# Varying an antibody Fv against Cyanothece PCC 8801 NifK

Target, Cyanothece PCC 8801 NifK: MTIEEIQGKIRRLNSKAGQMKMDLHDLAEGLPTDFEQLMDVAAATYEIYRQLDELKQQLKTLEKAK

Starting Fv, with each chain numbered sequentially: VH: QVQLVQSGAEVKKPGASVKVSCKAFGYNMWFHMIHWVRQAPGQGLEWVGWIHIHSVKTNYAQKFQGRVTMTRDTSISTAYMELSRLRSDDTAVYYCARENALTQASDIWGQGTMVTVSS VL: DIQMTQSPSSVSASVGDRVTIACRASESVVVDLNWYQQRPGKAPQLLIYAATKLQSGVPSRFSGSGSGTDFTLTINSLQPEDFATYYCQQYPQSPLTFGGGTKLEIK

This is the structural model for those sequences.
Amino acid sequence: MTIEEIQGKIRRLNSKAGQMKMDLHDLAEGLPTDFEQLMDVAAATYEIYRQLDELKQQLKTLEKAK
Amino acid sequence: QVQLVQSGAEVKKPGASVKVSCKAFGYNMWFHMIHWVRQAPGQGLEWVGWIHIHSVKTNYAQKFQGRVTMTRDTSISTAYMELSRLRSDDTAVYYCARENALTQASDIWGQGTMVTVSS
Amino acid sequence: DIQMTQSPSSVSASVGDRVTIACRASESVVVDLNWYQQRPGKAPQLLIYAATKLQSGVPSRFSGSGSGTDFTLTINSLQPEDFATYYCQQYPQSPLTFGGGTKLEIK
């Protein structure tokens, strides 16, 4: 991936992360209502942050090589 | 038993508006996005836009800006798409689809709503 | 806008055949690409997400490959239920564009 591609994906995932934080917060506040969705919402939130962490590390590596 | 059930077929005249409903069963739509996708007879799929049910944020394809409005009523687990100033080339089947938050793909689709615009 | 080009537009094949369908993006989508199957008169169904990952419940004869701009859907050992139209879709950039579709017909 190019630096530009990584930066674009980071911006998109940051937006998704904001949406997921809101969803996770409201799910938690409403417990025990909708507890069946807890694992799915938490897993989706985790996956977004896992990808962001990986992309930020890739970006640091490519920026150093310049 | 996760499913999306859409409102019935509609016949409209040019210049009118149509509002298609999409009711969710078996999951809480609050925590998901809904996409709207249309398909003209014999043609491919065309993305119309999405709504994030929780925040009510929307994103529309540019060609529909100013003519489409996506809303929801969470008390009845229903999303809506309204298309105004209808033209004959708006004749299509309109689908709603749930975005899976983990995969970011549309994993559950409604059965489709045929909208026919004729003079 | 990112334009998605599918080829071929149609293909004739027999039960048991192996078929490949290509999808090209006008600019890199990395791996942010989905594949959908649409049987006649039915809503689309998700087959593949993230270019290569099989949706739950989808038979293993389906596989996806590629990254960047060039992607392929492969169907091994075609079954009668596989005769349908297949669409790719990119999702990193609004509008979320679909390919024009590939119709898979019985030979």
């Amino acid at each position: 991936m190019t630096i530009e591609e990584i930066q674009g994906k980071i911006r998109r995932l940051n937006s998704k992360a904001g949406q997921m934080k809101m969803d996770l917060h409201d799910l938690a506040e409403g417990l025990p209502t909708d507890f069946e969705q807890l694992m799915d919402v938490a897993a989706a939130t985790y996956e977004i942050y896992r990808q962001l962490d990986e992309l930020k590390q890739q970006l640091k590596t490519l920026e150093k090589a310049k | 038993q996760v499913q999306l059930v859409q409102s019935g077929a509609e016949v409209k005249k040019p210049g009118a508006s149509v509002k298609v409903s999409c009711k969710a069963f078996g999951y809480n739509m609050w925590f998901h996005m809904i996409h709207w996708v249309r398909q003209a007879p014999g043609q491919g799929l065309e993305w119309v836009g999405w709504i994030h049910i929780h925040s009510v944020k929307t994103n529309y394809a540019q060609k529909f800006q100013g003519r489409v409005t996506m809303t929801r009523d969470t008390s009845i687990s229903t999303a809506y798409m309204e298309l105004s100033r209808l033209r004959s080339d708006d004749t299509a089947v309109y689908y709603c689809a749930r975005e899976n938050a983990l995969t970011q793909a549309s994993d559950i689709w409604g059965q489709g709503t045929m909208v026919t615009v004729s003079s | 806008d990112i334009q998605m080009t599918q080829s071929p537009s149609s293909v004739s094949a027999s039960v048991g055949d192996r078929v490949t369908i290509a999808c090209r993006a006008s600019e890199s989508v990395v791996v942010d690409l989905n594949w959908y199957q649409q049987r006649p008169g039915k809503a689309p169904q998700l087959l593949i997400y993230a270019a290569t990952k099989l949706q739950s419940g989808v038979p293993s004869r389906f596989s996806g490959s590629g990254s960047g701009t060039d992607f392929t859907l492969t169907i091994n050992s075609l079954q009668p239920e596989d005769f349908a139209t297949y669409y790719c879709q990119q999702y990193p950039q609004s509008p979320l564009t679909f390919g024009g579709g590939t119709k898979l017909e019985i030979k």

All structures and outcomes described here are computed predictions, not laboratory measurements.

## Trial 1

Mutating light proline 92 to phenylalanine improves predicted binding. Proline lies against target Arg12, whereas phenylalanine covers target Gly8 and Lys9, and light Tyr91 gains packing and a backbone hydrogen bond with the arginine. Glycine probably leaves room on the helix for a larger nonpolar group. This variant becomes the current lead.

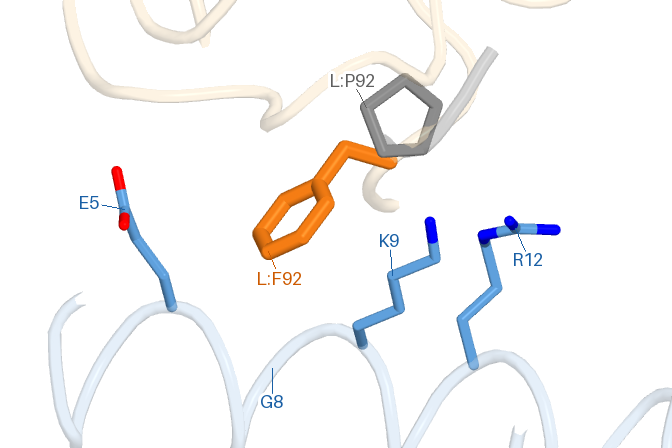
Light proline 92 (gray) to phenylalanine (orange), with target Gly8, Lys9 and Arg12 (blue). Dashes in these pictures mark polar contacts in a single prediction; some don't hold up in repeat predictions, and the text doesn't count them.

## Trial 2

Changing heavy alanine 101 to leucine increases predicted affinity. Both touch target Met20, but leucine also reaches target Asp40, suggesting that it fills space alanine leaves empty. Heavy Asn28 also gains contact with target Gln37. The mutation is kept.

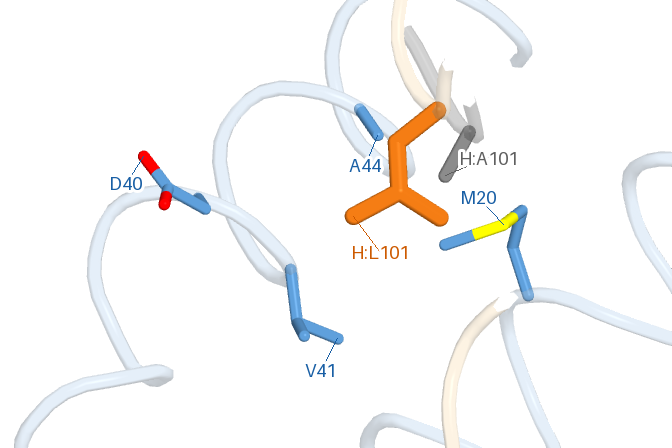
Heavy alanine 101 to leucine, with target Met20, Asp40 and Val41.

## Trial 3

Heavy asparagine 28 to serine is predicted to be neutral. Serine still touches target Gln37 but loses the hydrogen bond to target Asp34, which therefore seems to contribute little. Asparagine stays.

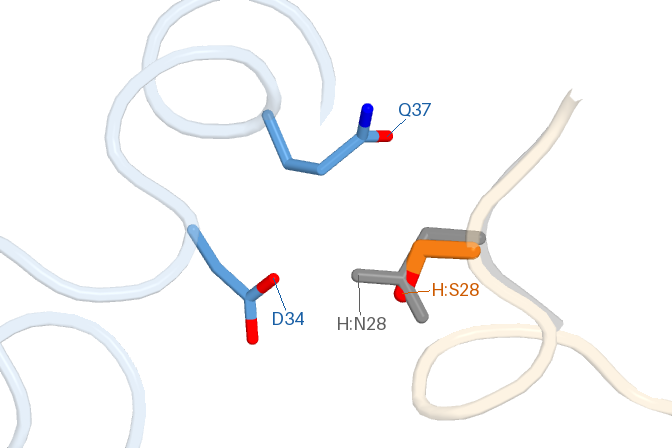
Heavy asparagine 28 to serine, with target Asp34 and Gln37.

## Trial 4

With light phenylalanine 92 to tyrosine, the modelled interaction gets weaker. The ring remains on target Gly8 and Lys9 and adds a hydrogen bond to the backbone of target Glu5. That bond may not repay the cost of removing water from the hydroxyl. Phenylalanine is retained.

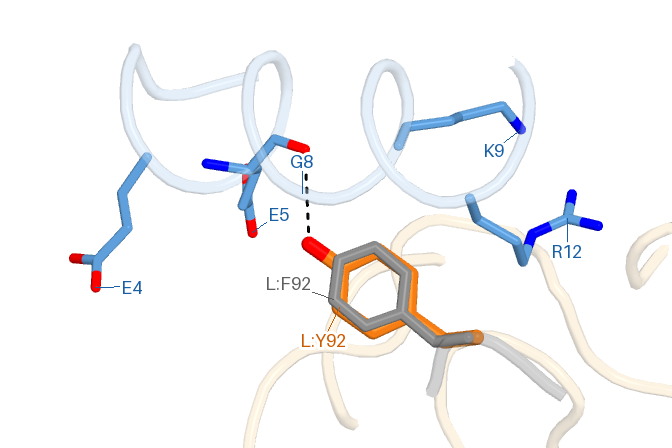
Light phenylalanine 92 to tyrosine, with target Glu5, Gly8 and Lys9.

## Trial 5

Heavy glutamine 104 to leucine is expected to hurt binding. In the current lead, glutamine rests against target Lys16 and hydrogen-bonds to target Arg12. Leucine preserves the packing but its side chain cannot form the bond, a likely reason for the decline. Light Phe92 also loses contact with target Lys9. The mutation is dropped.

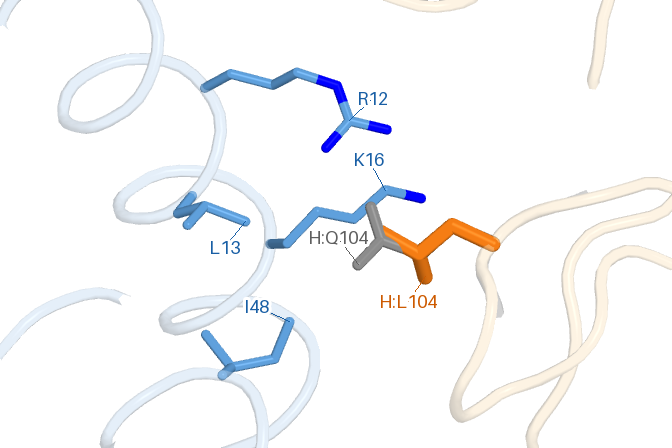
Heavy glutamine 104 to leucine, with target Arg12 and Lys16.

## Trial 6

Heavy methionine 33 to tyrosine is predicted to be beneficial. Methionine only grazes target Lys16 and Gln19, while tyrosine settles against the lysine, plausibly because a flat ring suits its long hydrocarbon stem. Heavy Ser55 also trades contact with target Met22 for a hydrogen bond to target Gln19. Tyrosine joins the current lead.

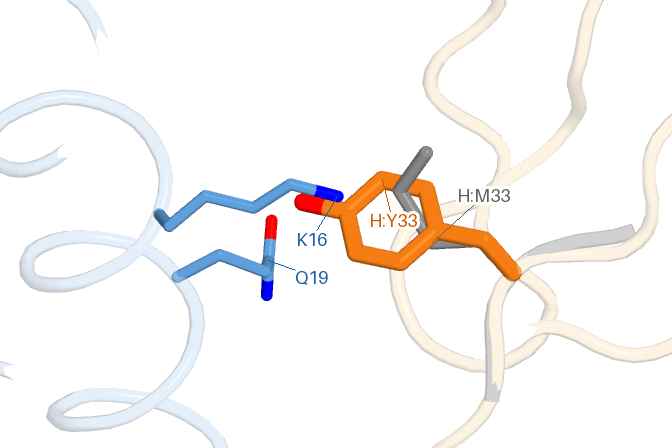
Heavy methionine 33 to tyrosine, with target Lys16 and Gln19.

## Trial 7

Mutating heavy histidine 54 to arginine leaves predicted binding essentially unchanged. Arginine gives up histidine's hydrogen bond to target Asp26, but bonds to target Gln19, touches target Met22 and forms a salt bridge with target Asp23. Meanwhile, heavy His52 switches its hydrogen bond from that aspartate to target Gln19. The gains and losses may cancel, and histidine stays.

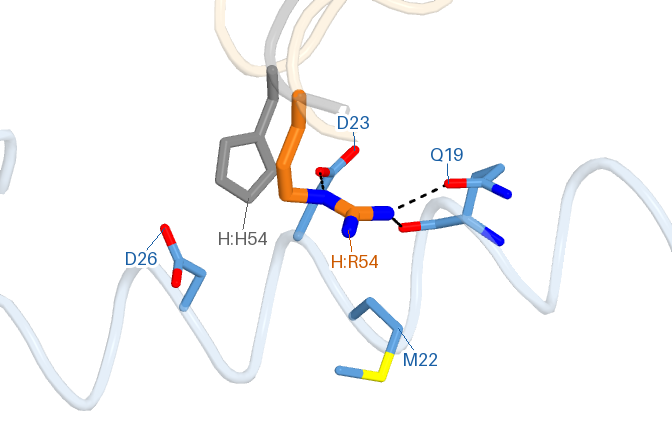
Heavy histidine 54 to arginine, with target Gln19, Met22, Asp23 and Asp26.

## Trial 8

Light phenylalanine 92 to leucine has little effect on predicted affinity. Leucine keeps contact with target Lys9 but not Gly8, while light Val30 and Asp32 gain packing against the lysine. A sizeable nonpolar side chain apparently suffices without being aromatic. The current lead keeps phenylalanine.

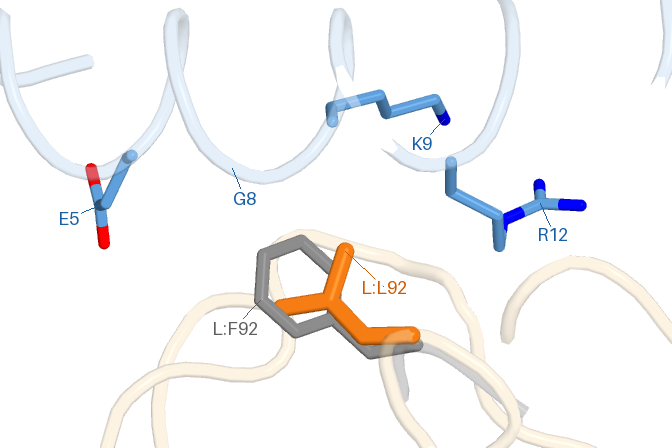
Light phenylalanine 92 to leucine, with target Gly8 and Lys9.

## Trial 9

On changing heavy leucine 101 to phenylalanine, predicted affinity decreases sharply. Leucine lies against target Asp40, whereas the ring meets target Met20, Ala44 and Ile48 in a shifted binding pose. Heavy Asn28 changes hydrogen-bond partners, and heavy Phe31 loses contact with target Asp23. The ring is probably too bulky for the original fit, and leucine remains.

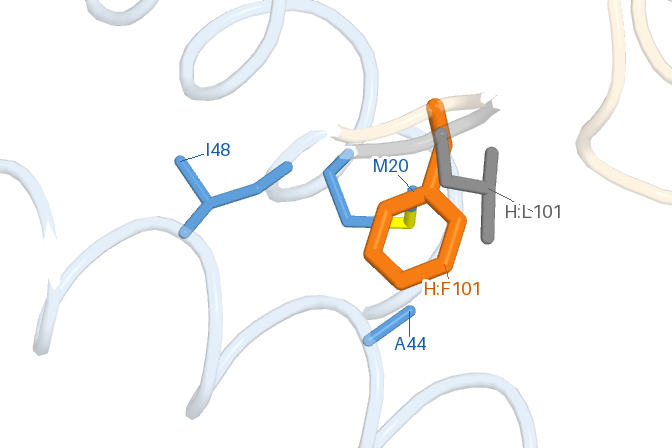
Heavy leucine 101 to phenylalanine, with target Met20, Ala44 and Ile48 and the old binder overlaid on the new pose.

## Trial 10

Heavy phenylalanine 31 to tyrosine is expected neither to help nor to hurt. Both rings contact target Asp23, Leu27, Gln37 and Val41, and tyrosine adds packing and a hydrogen bond with target Asp34. Water may serve that loop residue about as well as the hydroxyl does. Phenylalanine stays.

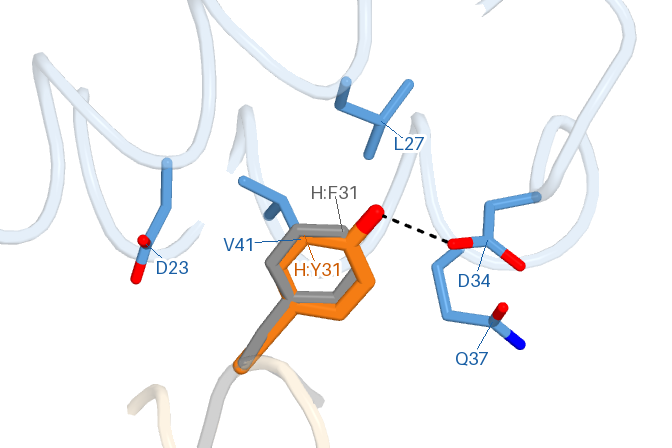
Heavy phenylalanine 31 to tyrosine, with target Leu27, Asp34 and Val41.

## Trial 11

With heavy tryptophan 30 to threonine, the modelled interaction gets stronger. Tryptophan has no consistent contact with the target, and threonine only brushes target Asp34 and Gln37. These contacts do not explain the gain, although a smaller residue might let the antibody loop sit more comfortably. Threonine is carried forward.

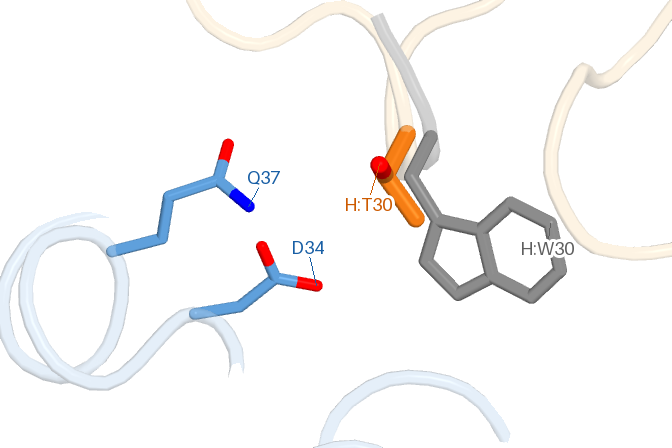
Heavy tryptophan 30 to threonine, with target Asp34 and Gln37.

## Trial 12

Heavy leucine 101 to valine reduces predicted binding. Leucine now reaches target Asp40 and Val41, while valine touches only target Met20, as alanine does in the starting design. Valine appears too short to reach the same patch, and the current lead keeps leucine.

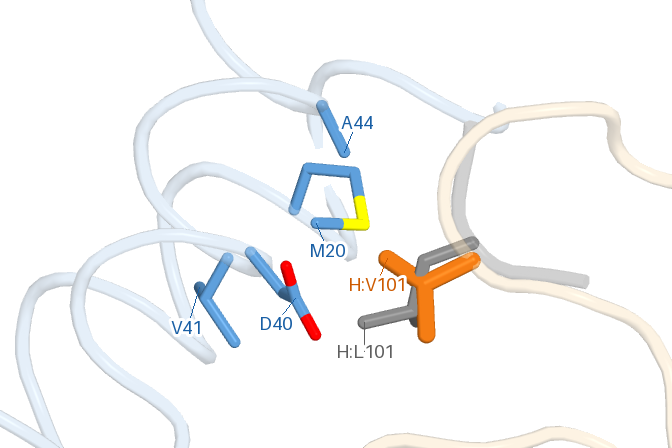
Heavy leucine 101 to valine, with target Met20, Asp40 and Val41.

## Trial 13

Heavy phenylalanine 31 to tyrosine, now beside heavy Thr30, is again predicted to be neutral. Either ring lies against target Asp23, Leu27, Gln37 and Val41, and this time no hydrogen bond forms to target Asp34. The shared ring packing seems to be what counts. Phenylalanine is retained.

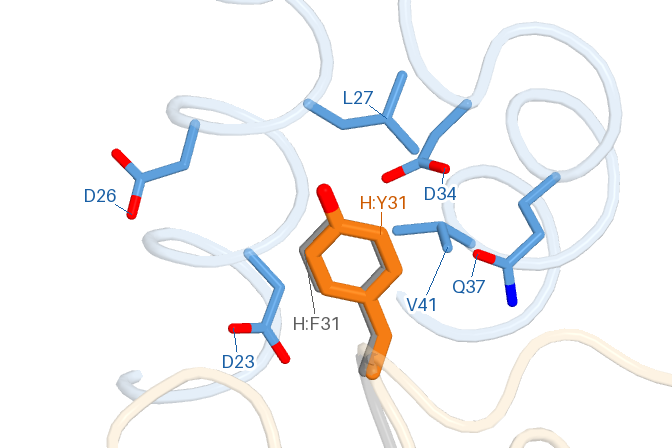
Heavy phenylalanine 31 to tyrosine, with target Asp23, Leu27, Gln37 and Val41.

## Trial 14

Heavy glutamate 99 to tryptophan is predicted to be strongly deleterious. Glutamate forms a salt bridge with target Lys16, which a bulky, uncharged ring cannot replace. The mutant cannot be placed reliably on the target, so its contacts are unknown, and lost charge pairing and crowding are both possible causes. Glutamate stays.

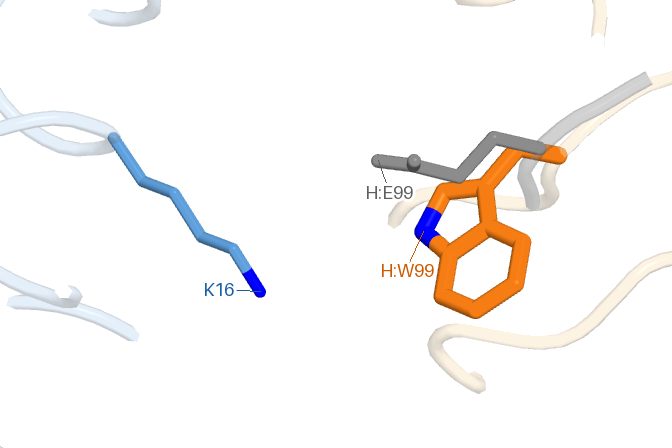
Heavy glutamate 99 to tryptophan, with target Lys16.

## Trial 15

Changing heavy glutamine 104 to arginine greatly reduces predicted binding. The hydrogen bond to target Arg12 disappears, and the new side chain only skims target Lys16, Gln19, Met20 and Asp23. Light Asp32 loses its salt bridge with target Arg12, and heavy Leu102 its packing with target Glu47. Extra bulk and positive charge probably disrupt this already basic region. The mutation is not kept.

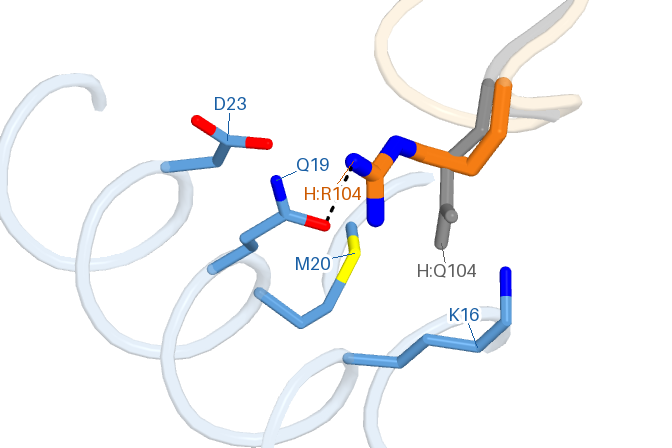
Heavy glutamine 104 to arginine, with target Lys16, Gln19, Met20 and Asp23 and the old binder overlaid on the new pose.

## The best design

The variant from trial 11 ranks highest, with predicted binding greatly improved over the start. It combines light proline 92 to phenylalanine, heavy alanine 101 to leucine, heavy methionine 33 to tyrosine and heavy tryptophan 30 to threonine. Its interface is modelled with confidence.

Final sequence: VH: QVQLVQSGAEVKKPGASVKVSCKAFGYNMTFHYIHWVRQAPGQGLEWVGWIHIHSVKTNYAQKFQGRVTMTRDTSISTAYMELSRLRSDDTAVYYCARENLLTQASDIWGQGTMVTVSS VL: DIQMTQSPSSVSASVGDRVTIACRASESVVVDLNWYQQRPGKAPQLLIYAATKLQSGVPSRFSGSGSGTDFTLTINSLQPEDFATYYCQQYFQSPLTFGGGTKLEIK

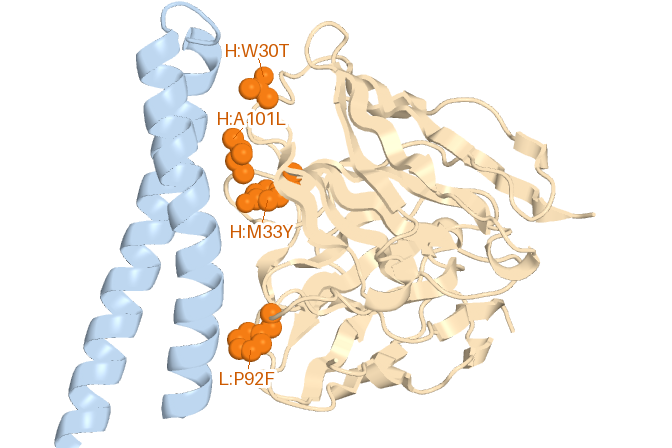
The final complex, with the target pale blue, the binder pale orange and side chains that differ from the start as orange spheres.

## What this target wants from a binder

Along the target's basic stretch of Lys9, Arg12 and Lys16, the predictions favor acidic and neutral polar partners. Heavy Glu99 and light Asp32 supply salt bridges, though the latter is not varied here, and heavy Gln104 supplies a hydrogen bond. A tyrosine at heavy 33 adds packing against target Lys16.

At the packing sites, they favor a match in size: phenylalanine or leucine at light 92, beside target Gly8 and Lys9, and leucine at heavy 101, against target Asp40 and Val41. Heavy 31 accepts phenylalanine or tyrosine over target Leu27 and Val41, while heavy 30 fares better as threonine than as tryptophan.

Heavy His52, His54 and Asn28 hydrogen-bond to target Asp23, Asp26 and Asp34, respectively. This acidic region appears more tolerant, since arginine at heavy 54 and serine at heavy 28 are predicted to be neutral.

The predictions disfavor tryptophan at heavy 99, leucine or arginine at heavy 104, a shorter side chain or phenylalanine at heavy 101, and proline or tyrosine at light 92. An extra hydrogen bond alone is no assurance of higher predicted affinity.